# A nanobody on the helices of Echinicola ErpK

The starting design is a nanobody (VHH) that sits against a helical surface of the ErpK protein from Echinicola, using its framework as well as its three CDR loops.

The target sequence, which may be one domain of the protein: MATNNTSFAEVEKLLQEIGHKIEELVEKGAEMSGEAKVEVEKKVKDLKKDKASIEREFAKRKKEFEENYRSRKESISPMLEKSKEHFLAGIKELTDVIKTLIRNN

The starting nanobody: QLQLVESGGGLVQPGGSLRLSCEASGFTFSTNTMWWYRQAPGKQRELVAFIFHSGAAYYADSVKGRFTISRDNAKNTVYLQMNSLRPEDTAIYYCVTSQHESSDLVQYWGKGTPVTVSS

This is the structural model for those sequences.
């Protein structure tokens, strides 16, 4: 629904921010040499992998929510409300993980 | 007050194993991602692994297949099982979590537990 689209959009925006951080590190590394360059290149490689891992987790949680919603949308159910609460808590966790990765790189 | 207390570090020979523990308090452990970082002498700190509240785990390439992160939400504890240890695994290992405080994301680090892999 609209709240779910806003939550998805927040994760997607933060994944773009990781992408921008990667670009910044690549540009910074192009100005370096020696051991400092090697360290930056390692950070770039690691951050790309972390981004990909988060993208897979986001896709999995999105799919799980959509399947739950599809199967229960025609019933008035406290289970549907609990499913939404769990989904939103999971999205908050993803945003916190992404922000932590951006901060540490 | 949020606290993270690591234990289980020590001296071990190459090929050996250690299990690190981190007991957490002062926050809702069961809904938070937990992280292990390490810092070798003269090096920048490095992500080792992290684990979502659900138990989904992710690893740095340098430790994949040798290290396992796990959690016990009933005990507010995260673990790092380290197998097939190598000299390059020598570092201080830190337990880490992040919390929202007002509008800021605040990162908390434990004091660390030293691991030495040496003949």
């Amino acid at each position: 629904m609209a709240t779910n689209n806003t939550s998805f959009a927040e994760v997607e925006k933060l994944l773009q921010e990781i992408g921008h951080k990667i670009e910044e590190l690549v540009e910074k590394g192009a100005e370096m040499s020696g051991e400092a360059k090697v360290e930056v290149e390692k950070k770039v490689k690691d951050l790309k992998k972390d981004k990909a891992s988060i993208e897979r987790e986001f896709a999995k949680r999105k799919k799980e929510f959509e399947e739950n919603y599809r199967s229960r949308k025609e019933s008035i159910s406290p289970m549907l409300e609990k499913s939404k609460e769990h989904f939103l808590a999971g999205i908050k966790e993803l945003t916190d993980v992404i922000k932590t990765l951006i901060r540490n790189n | 007050q949020l606290q993270l207390v690591e234990s289980g570090g020590g001296l071990v020979q190459p090929g050996g194993s250690l299990r690190l523990s981190c007991e957490a308090s002062g926050f809702t452990f069961s809904t938070n991602t937990m992280w292990w970082y390490r810092q070798a002498p003269g090096k920048q700190r490095e992500l080792v692994a992290f684990i979502f509240h659900s138990g989904a785990a992710y690893y740095a390439d340098s430790v994949k297949g040798r290290f396992t992160i796990s959690r016990d939400n009933a005990k507010n504890t995260v673990y790092l099982q380290m197998n097939s240890l190598r000299p390059e695994d020598t570092a201080i290992y830190y337990c880490v979590t992040s919390q929202h405080e007002s509008s800021d994301l605040v990162q908390y680090w434990g004091k660390g537990t030293p691991v030495t892999v040496s003949s």

All structures here are predicted, and every effect comes from comparing computed interface scores, not from measurement. Residues are numbered sequentially along each chain, without an antibody numbering scheme.

At the center, the binder's W35, F50 and F52 gather around target V97, while its T33 and H53 hydrogen-bond to target E93. CDR3 follows the target from D96 to N104. Framework residues E46 and D61 form salt bridges with target K42 and K49, respectively. Each round makes one swap in the template, the best design so far.

## CDR2 and the central surface

In the first round, F50->L is disfavored by the calculation. The phenylalanine lies against target V97, whereas the leucine variant cannot be placed on the target with confidence. The ring may supply a reach or breadth that leucine lacks, and F50 stays.

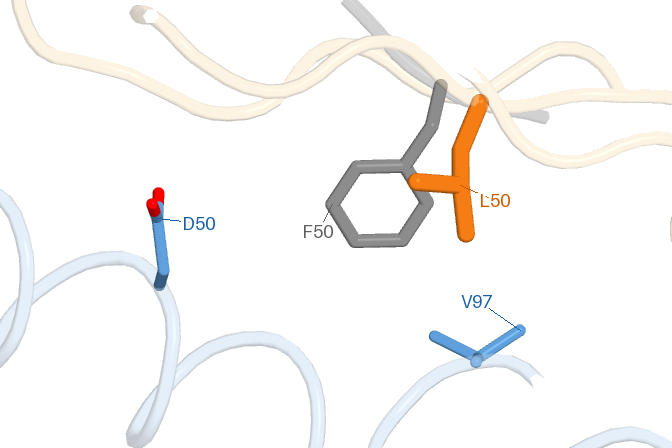
F50->L with target D50 and V97, showing the old side chain in gray, the new one in orange and target residues in blue. The close-ups each come from a single predicted structure, whose polar contacts are dashed; only those that persist from model to model count as bonds in the text.

A56->K, also in CDR2, is expected to hurt. The alanine only grazes target E57. A lysine could in principle pair with that acid, but the prediction yields no reliable complex, so the contacts leave the cause open.

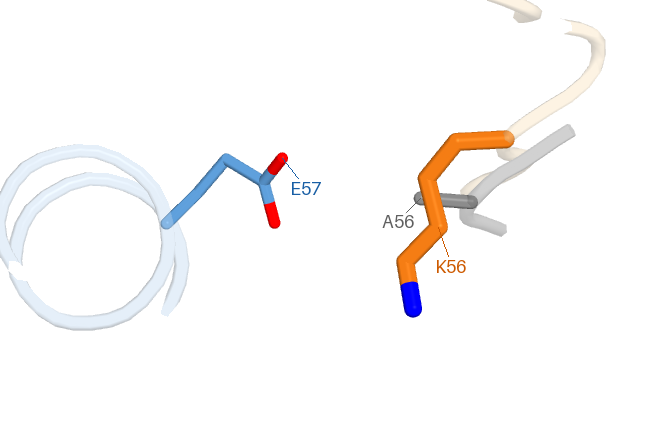
A56->K beside target E57.

F52->H is predicted to be strongly deleterious. The phenylalanine rests against target E57, E93, L94 and V97, and with histidine the binding arrangement becomes uncertain. A polar ring is probably a poor match for this partly hydrophobic patch.

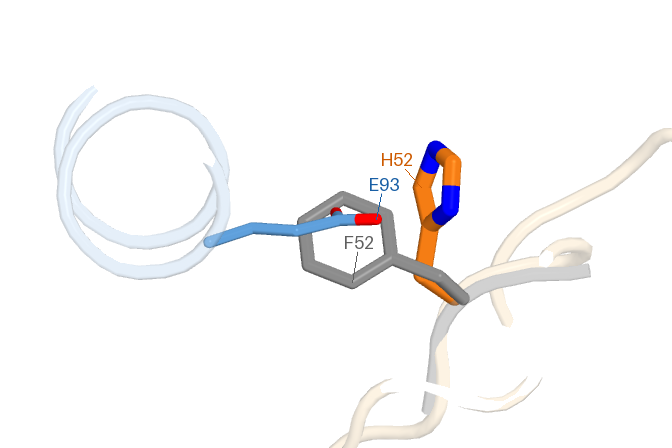
F52->H near target E93, with the old binder superimposed on the new pose.

At the same position, F52->L is superior by the score. Leucine keeps only the packing against target E93, and binder Y58 loses its hydrogen bond to target E57. These losses do not explain a gain, although a smaller side chain that is still nonpolar may fit more easily. L52 enters the template.

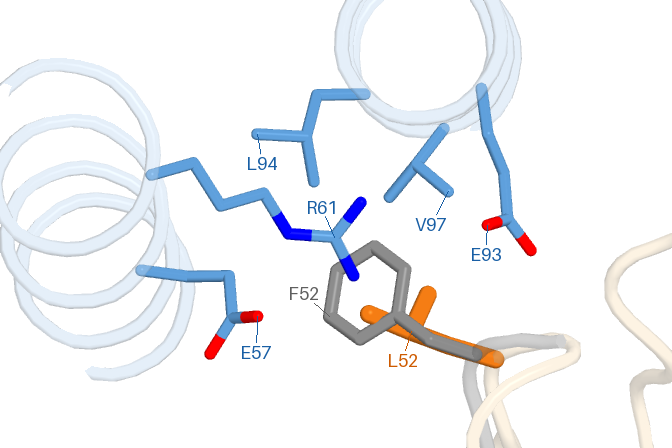
F52->L among target E57, R61, E93, L94 and V97.

The calculation strongly favors S54->D. In this part of CDR2, serine hardly reaches target R61, while aspartate forms a salt bridge with it. Binder Y58 also regains its hydrogen bond to target E57 and packs against that residue, and binder D61 is no longer close to the like-charged target D46. Some packing is lost, between binder Y37 and target N104 and between binder Q107 and target R103. The new charge pair is the likeliest source of the gain, and D54 is carried forward.

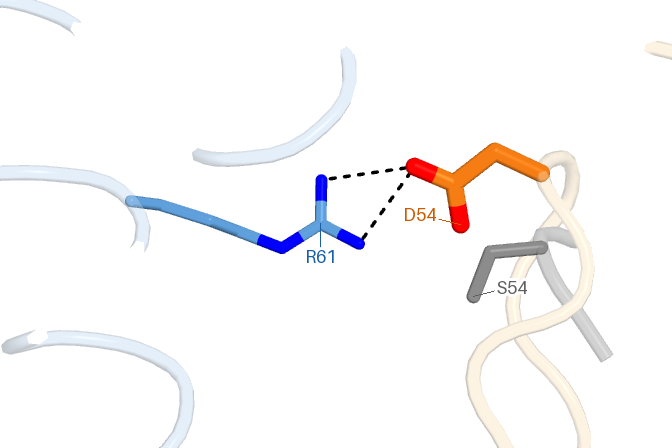
S54->D beside target R61.

## Loop positions facing charged residues

In CDR3, H100->Y is computed to be very unfavorable. In the current template, histidine hydrogen-bonds to target K92 and D96 and also rests on D96. Tyrosine only leans on K92, while binder Y58 and L105 lose their packing on target S53 and D96, respectively. The compact imidazole seems to offer a hydrogen-bonding geometry that the longer phenol cannot reproduce.

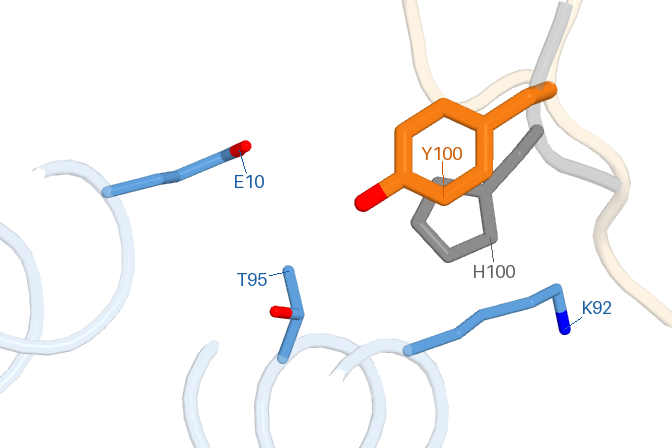
H100->Y with target E10, K92 and T95, the old binder overlaid on the new pose.

Back in CDR2, D54->R is far inferior by the score. The salt bridge to target R61 disappears, and the new arginine finds no lasting partner. Binder Y58 stops packing on target E57, though binder Y37 recovers its packing on target N104. Turning an attractive charge pair into two positive groups plausibly accounts for the penalty, and the template keeps D54.

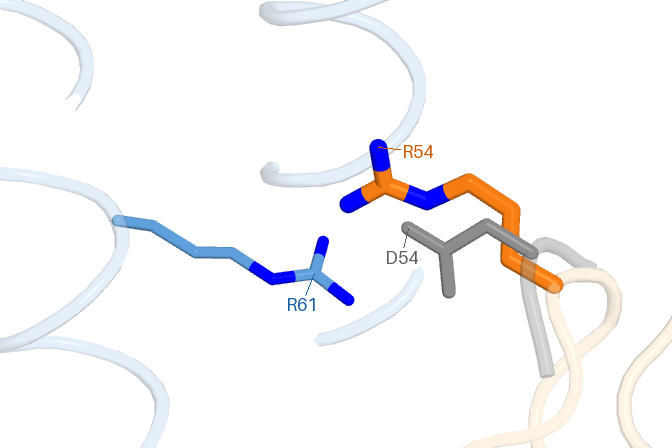
D54->R beside target R61.

T31->A, in CDR1, is predicted to be neutral. Threonine just brushes target E93, and alanine makes no persistent contact, so there appears to be little to lose here. The template retains T31.

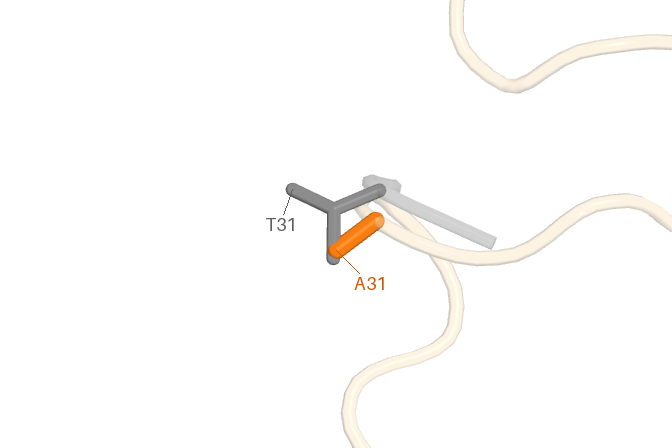
T31->A, with no target residue near enough to be drawn.

L52->S is expected to hurt badly. Leucine at this CDR2 position lies against target E93, but the serine variant has no dependable placement. Together with the histidine result, this suggests that the site needs nonpolar bulk, and that leucine's advantage over phenylalanine is more than a matter of being smaller.

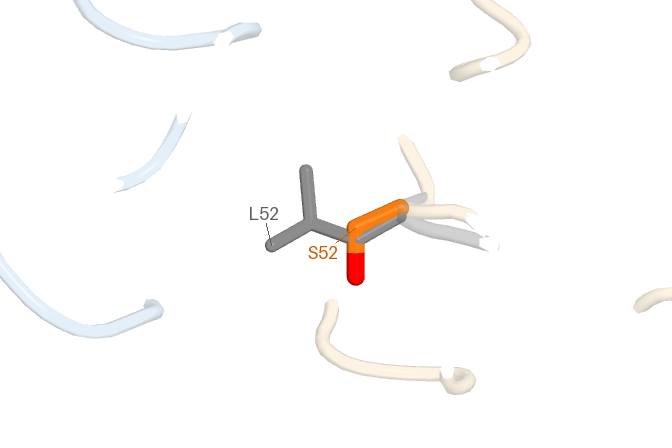
L52->S, with the old binder superimposed on the new pose and no target residue within drawing range.

In CDR3, L105->Y is computed to be unfavorable. Leucine packs against target D96 and K99, and its backbone hydrogen-bonds to target R103. Tyrosine keeps that bond, lies along target K99, T100 and R103, and hydrogen-bonds to both the side chain and backbone of T100. Contacts also appear elsewhere, including a salt bridge from binder K43 to target E35. The richer network does not explain the decline, though the lost packing on D96 may contribute.

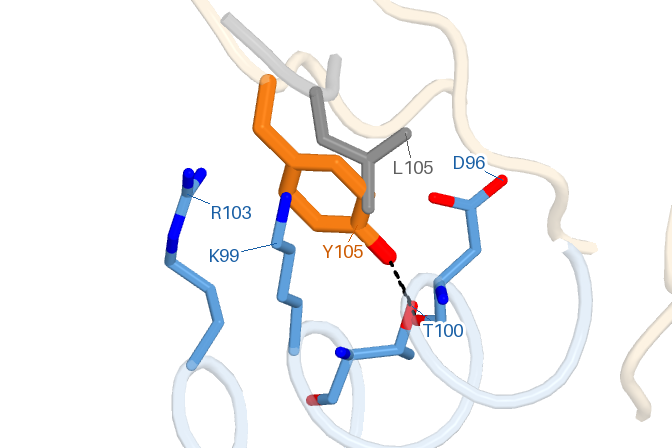
L105->Y among target D96, K99, T100 and R103.

L105->K is strongly disfavored by the calculation. Lysine stays against target D96 and forms a salt bridge with it, but gives up the packing on target K99 and the backbone bond to target R103. One reading is that a positive charge sits poorly near these basic residues, even with an acid available.

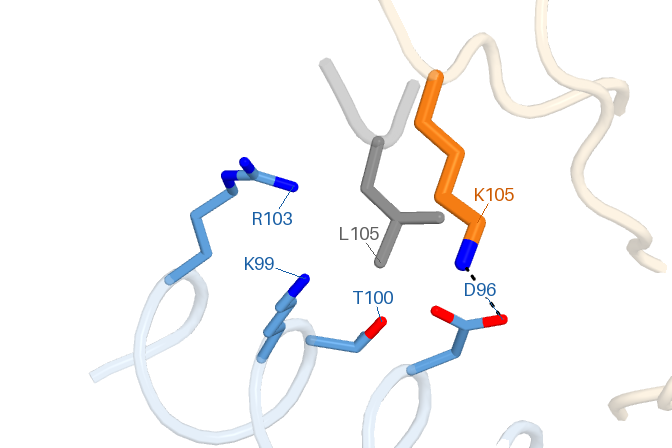
L105->K among target D96, K99, T100 and R103.

The CDR1 swap N32->R is predicted to be highly deleterious. Asparagine makes only glancing contact with target E93, and with arginine the model settles on no trustworthy arrangement. The long, charged side chain may be hard to accommodate, but the contacts cannot confirm this.

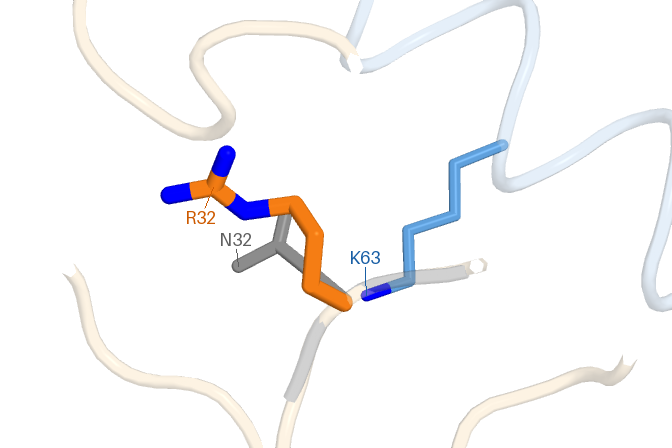
N32->R with target K63, the old binder overlaid on the new pose.

## The flanks of the central surface

Y58->I, in CDR2, is expected to help. Tyrosine packs against target S53 and E57 and hydrogen-bonds to E57. Isoleucine gives up that bond but keeps both packing contacts and adds target I54. Binder F50 now reaches I54 too, and binder Q107 settles against target T100. Better nonpolar packing appears to outweigh both the lost bond and a new approach of binder K64 to the like-charged target R56. I58 joins the template.

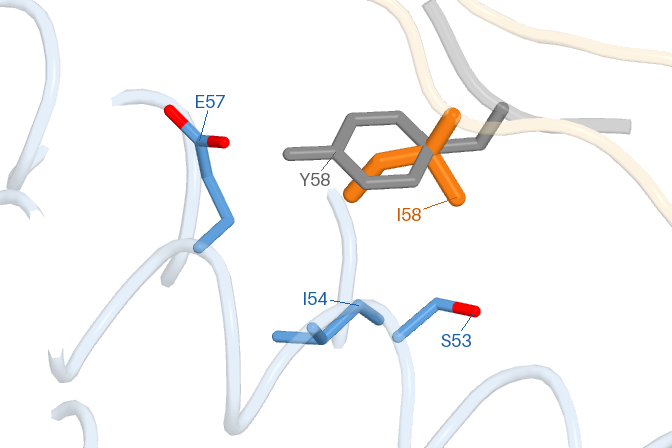
Y58->I against target S53, I54 and E57.

D54->E is far inferior to this template by the score. Glutamate carries the same charge as aspartate, yet it only skims target R61 and the salt bridge is gone. Binder F50 and I58 both lose target I54, and binder H53 loses target A89. New packing of binder T33 on target V97 and binder Y37 on target N104 does not compensate. The extra methylene probably misplaces the carboxylate and shifts the loop, so length seems to matter along with charge.

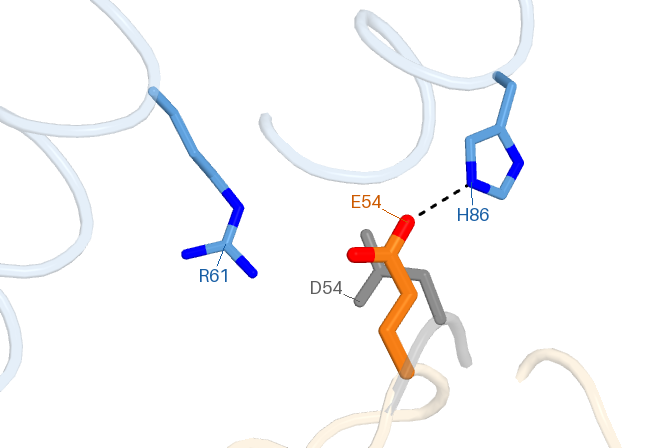
D54->E near target R61 and H86.

In CDR1, N32->H leaves the score essentially unchanged. Histidine, like asparagine, is at the very margin of contact with target E93. The position apparently accepts a compact polar replacement more readily than it does arginine. N32 remains in the template.

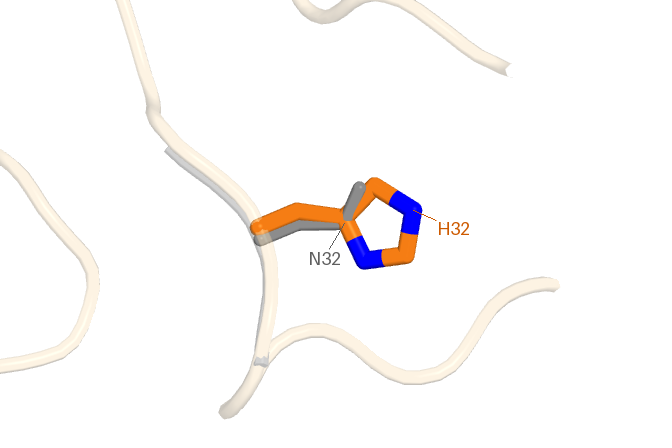
N32->H, with no target residue close enough to appear.

The CDR3 swap L105->D is computed to be strongly unfavorable. Leucine's packing and backbone hydrogen bond give way to faint contact with target K99 and R103. Binder W35, F50 and Q107 also lose their packing on target L101, I54 and T100, respectively. Aspartate offers little nonpolar surface and may be repelled by target D96. Since either charge fares badly and tyrosine also falls short, a medium-sized aliphatic side chain seems the best match.

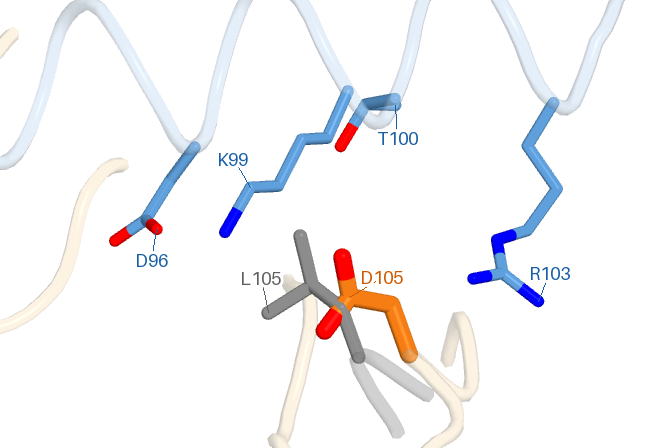
L105->D among target D96, K99, T100 and R103.

## The interface as a whole

The best design in the series is F52->L/S54->D/Y58->I. It is far superior to the start by the score, and its interface is predicted with confidence.

Its sequence: QLQLVESGGGLVQPGGSLRLSCEASGFTFSTNTMWWYRQAPGKQRELVAFILHDGAAIYADSVKGRFTISRDNAKNTVYLQMNSLRPEDTAIYYCVTSQHESSDLVQYWGKGTPVTVSS

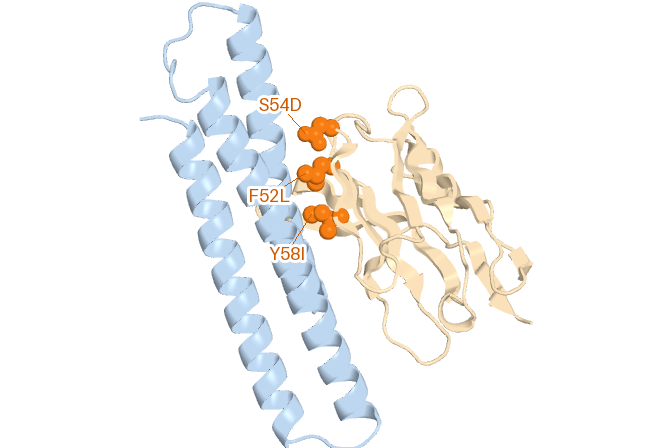
The whole F52->L/S54->D/Y58->I complex, with the target in pale blue, the binder in pale orange and the side chains that differ from the start as orange spheres.

Against this face of ErpK, the predictions favor a nonpolar center bordered by well-placed polar groups. Binder W35 covers target V97, T100 and L101, binder F50 spans target I54 and V97, and binder I58 lies on target S53, I54 and E57. Around them, binder T33 and H53 hydrogen-bond to target E93, binder Y37 and Q107 do so to target N104, and the framework acids pair with target K42 and K49. These polar residues and W35 are not varied, so their importance rests on the modelled structure alone.

Among the side chains compared, the calculation prefers phenylalanine at binder position 50, leucine at 52 and 105, and isoleucine at 58. It favors aspartate at 54 to meet target R61, and histidine at 100 to hydrogen-bond with target D96. Alanine at 31 and histidine at 32 are tolerated without benefit.

The predictions argue against polar residues at binder position 52, a reversed charge or longer acid at 54, tyrosine at 100, tyrosine or either charge at 105, and long basic side chains at 32 or 56. Although this target surface is rich in charges, a charged swap is favored in this series only where both its sign and its reach suit the partner.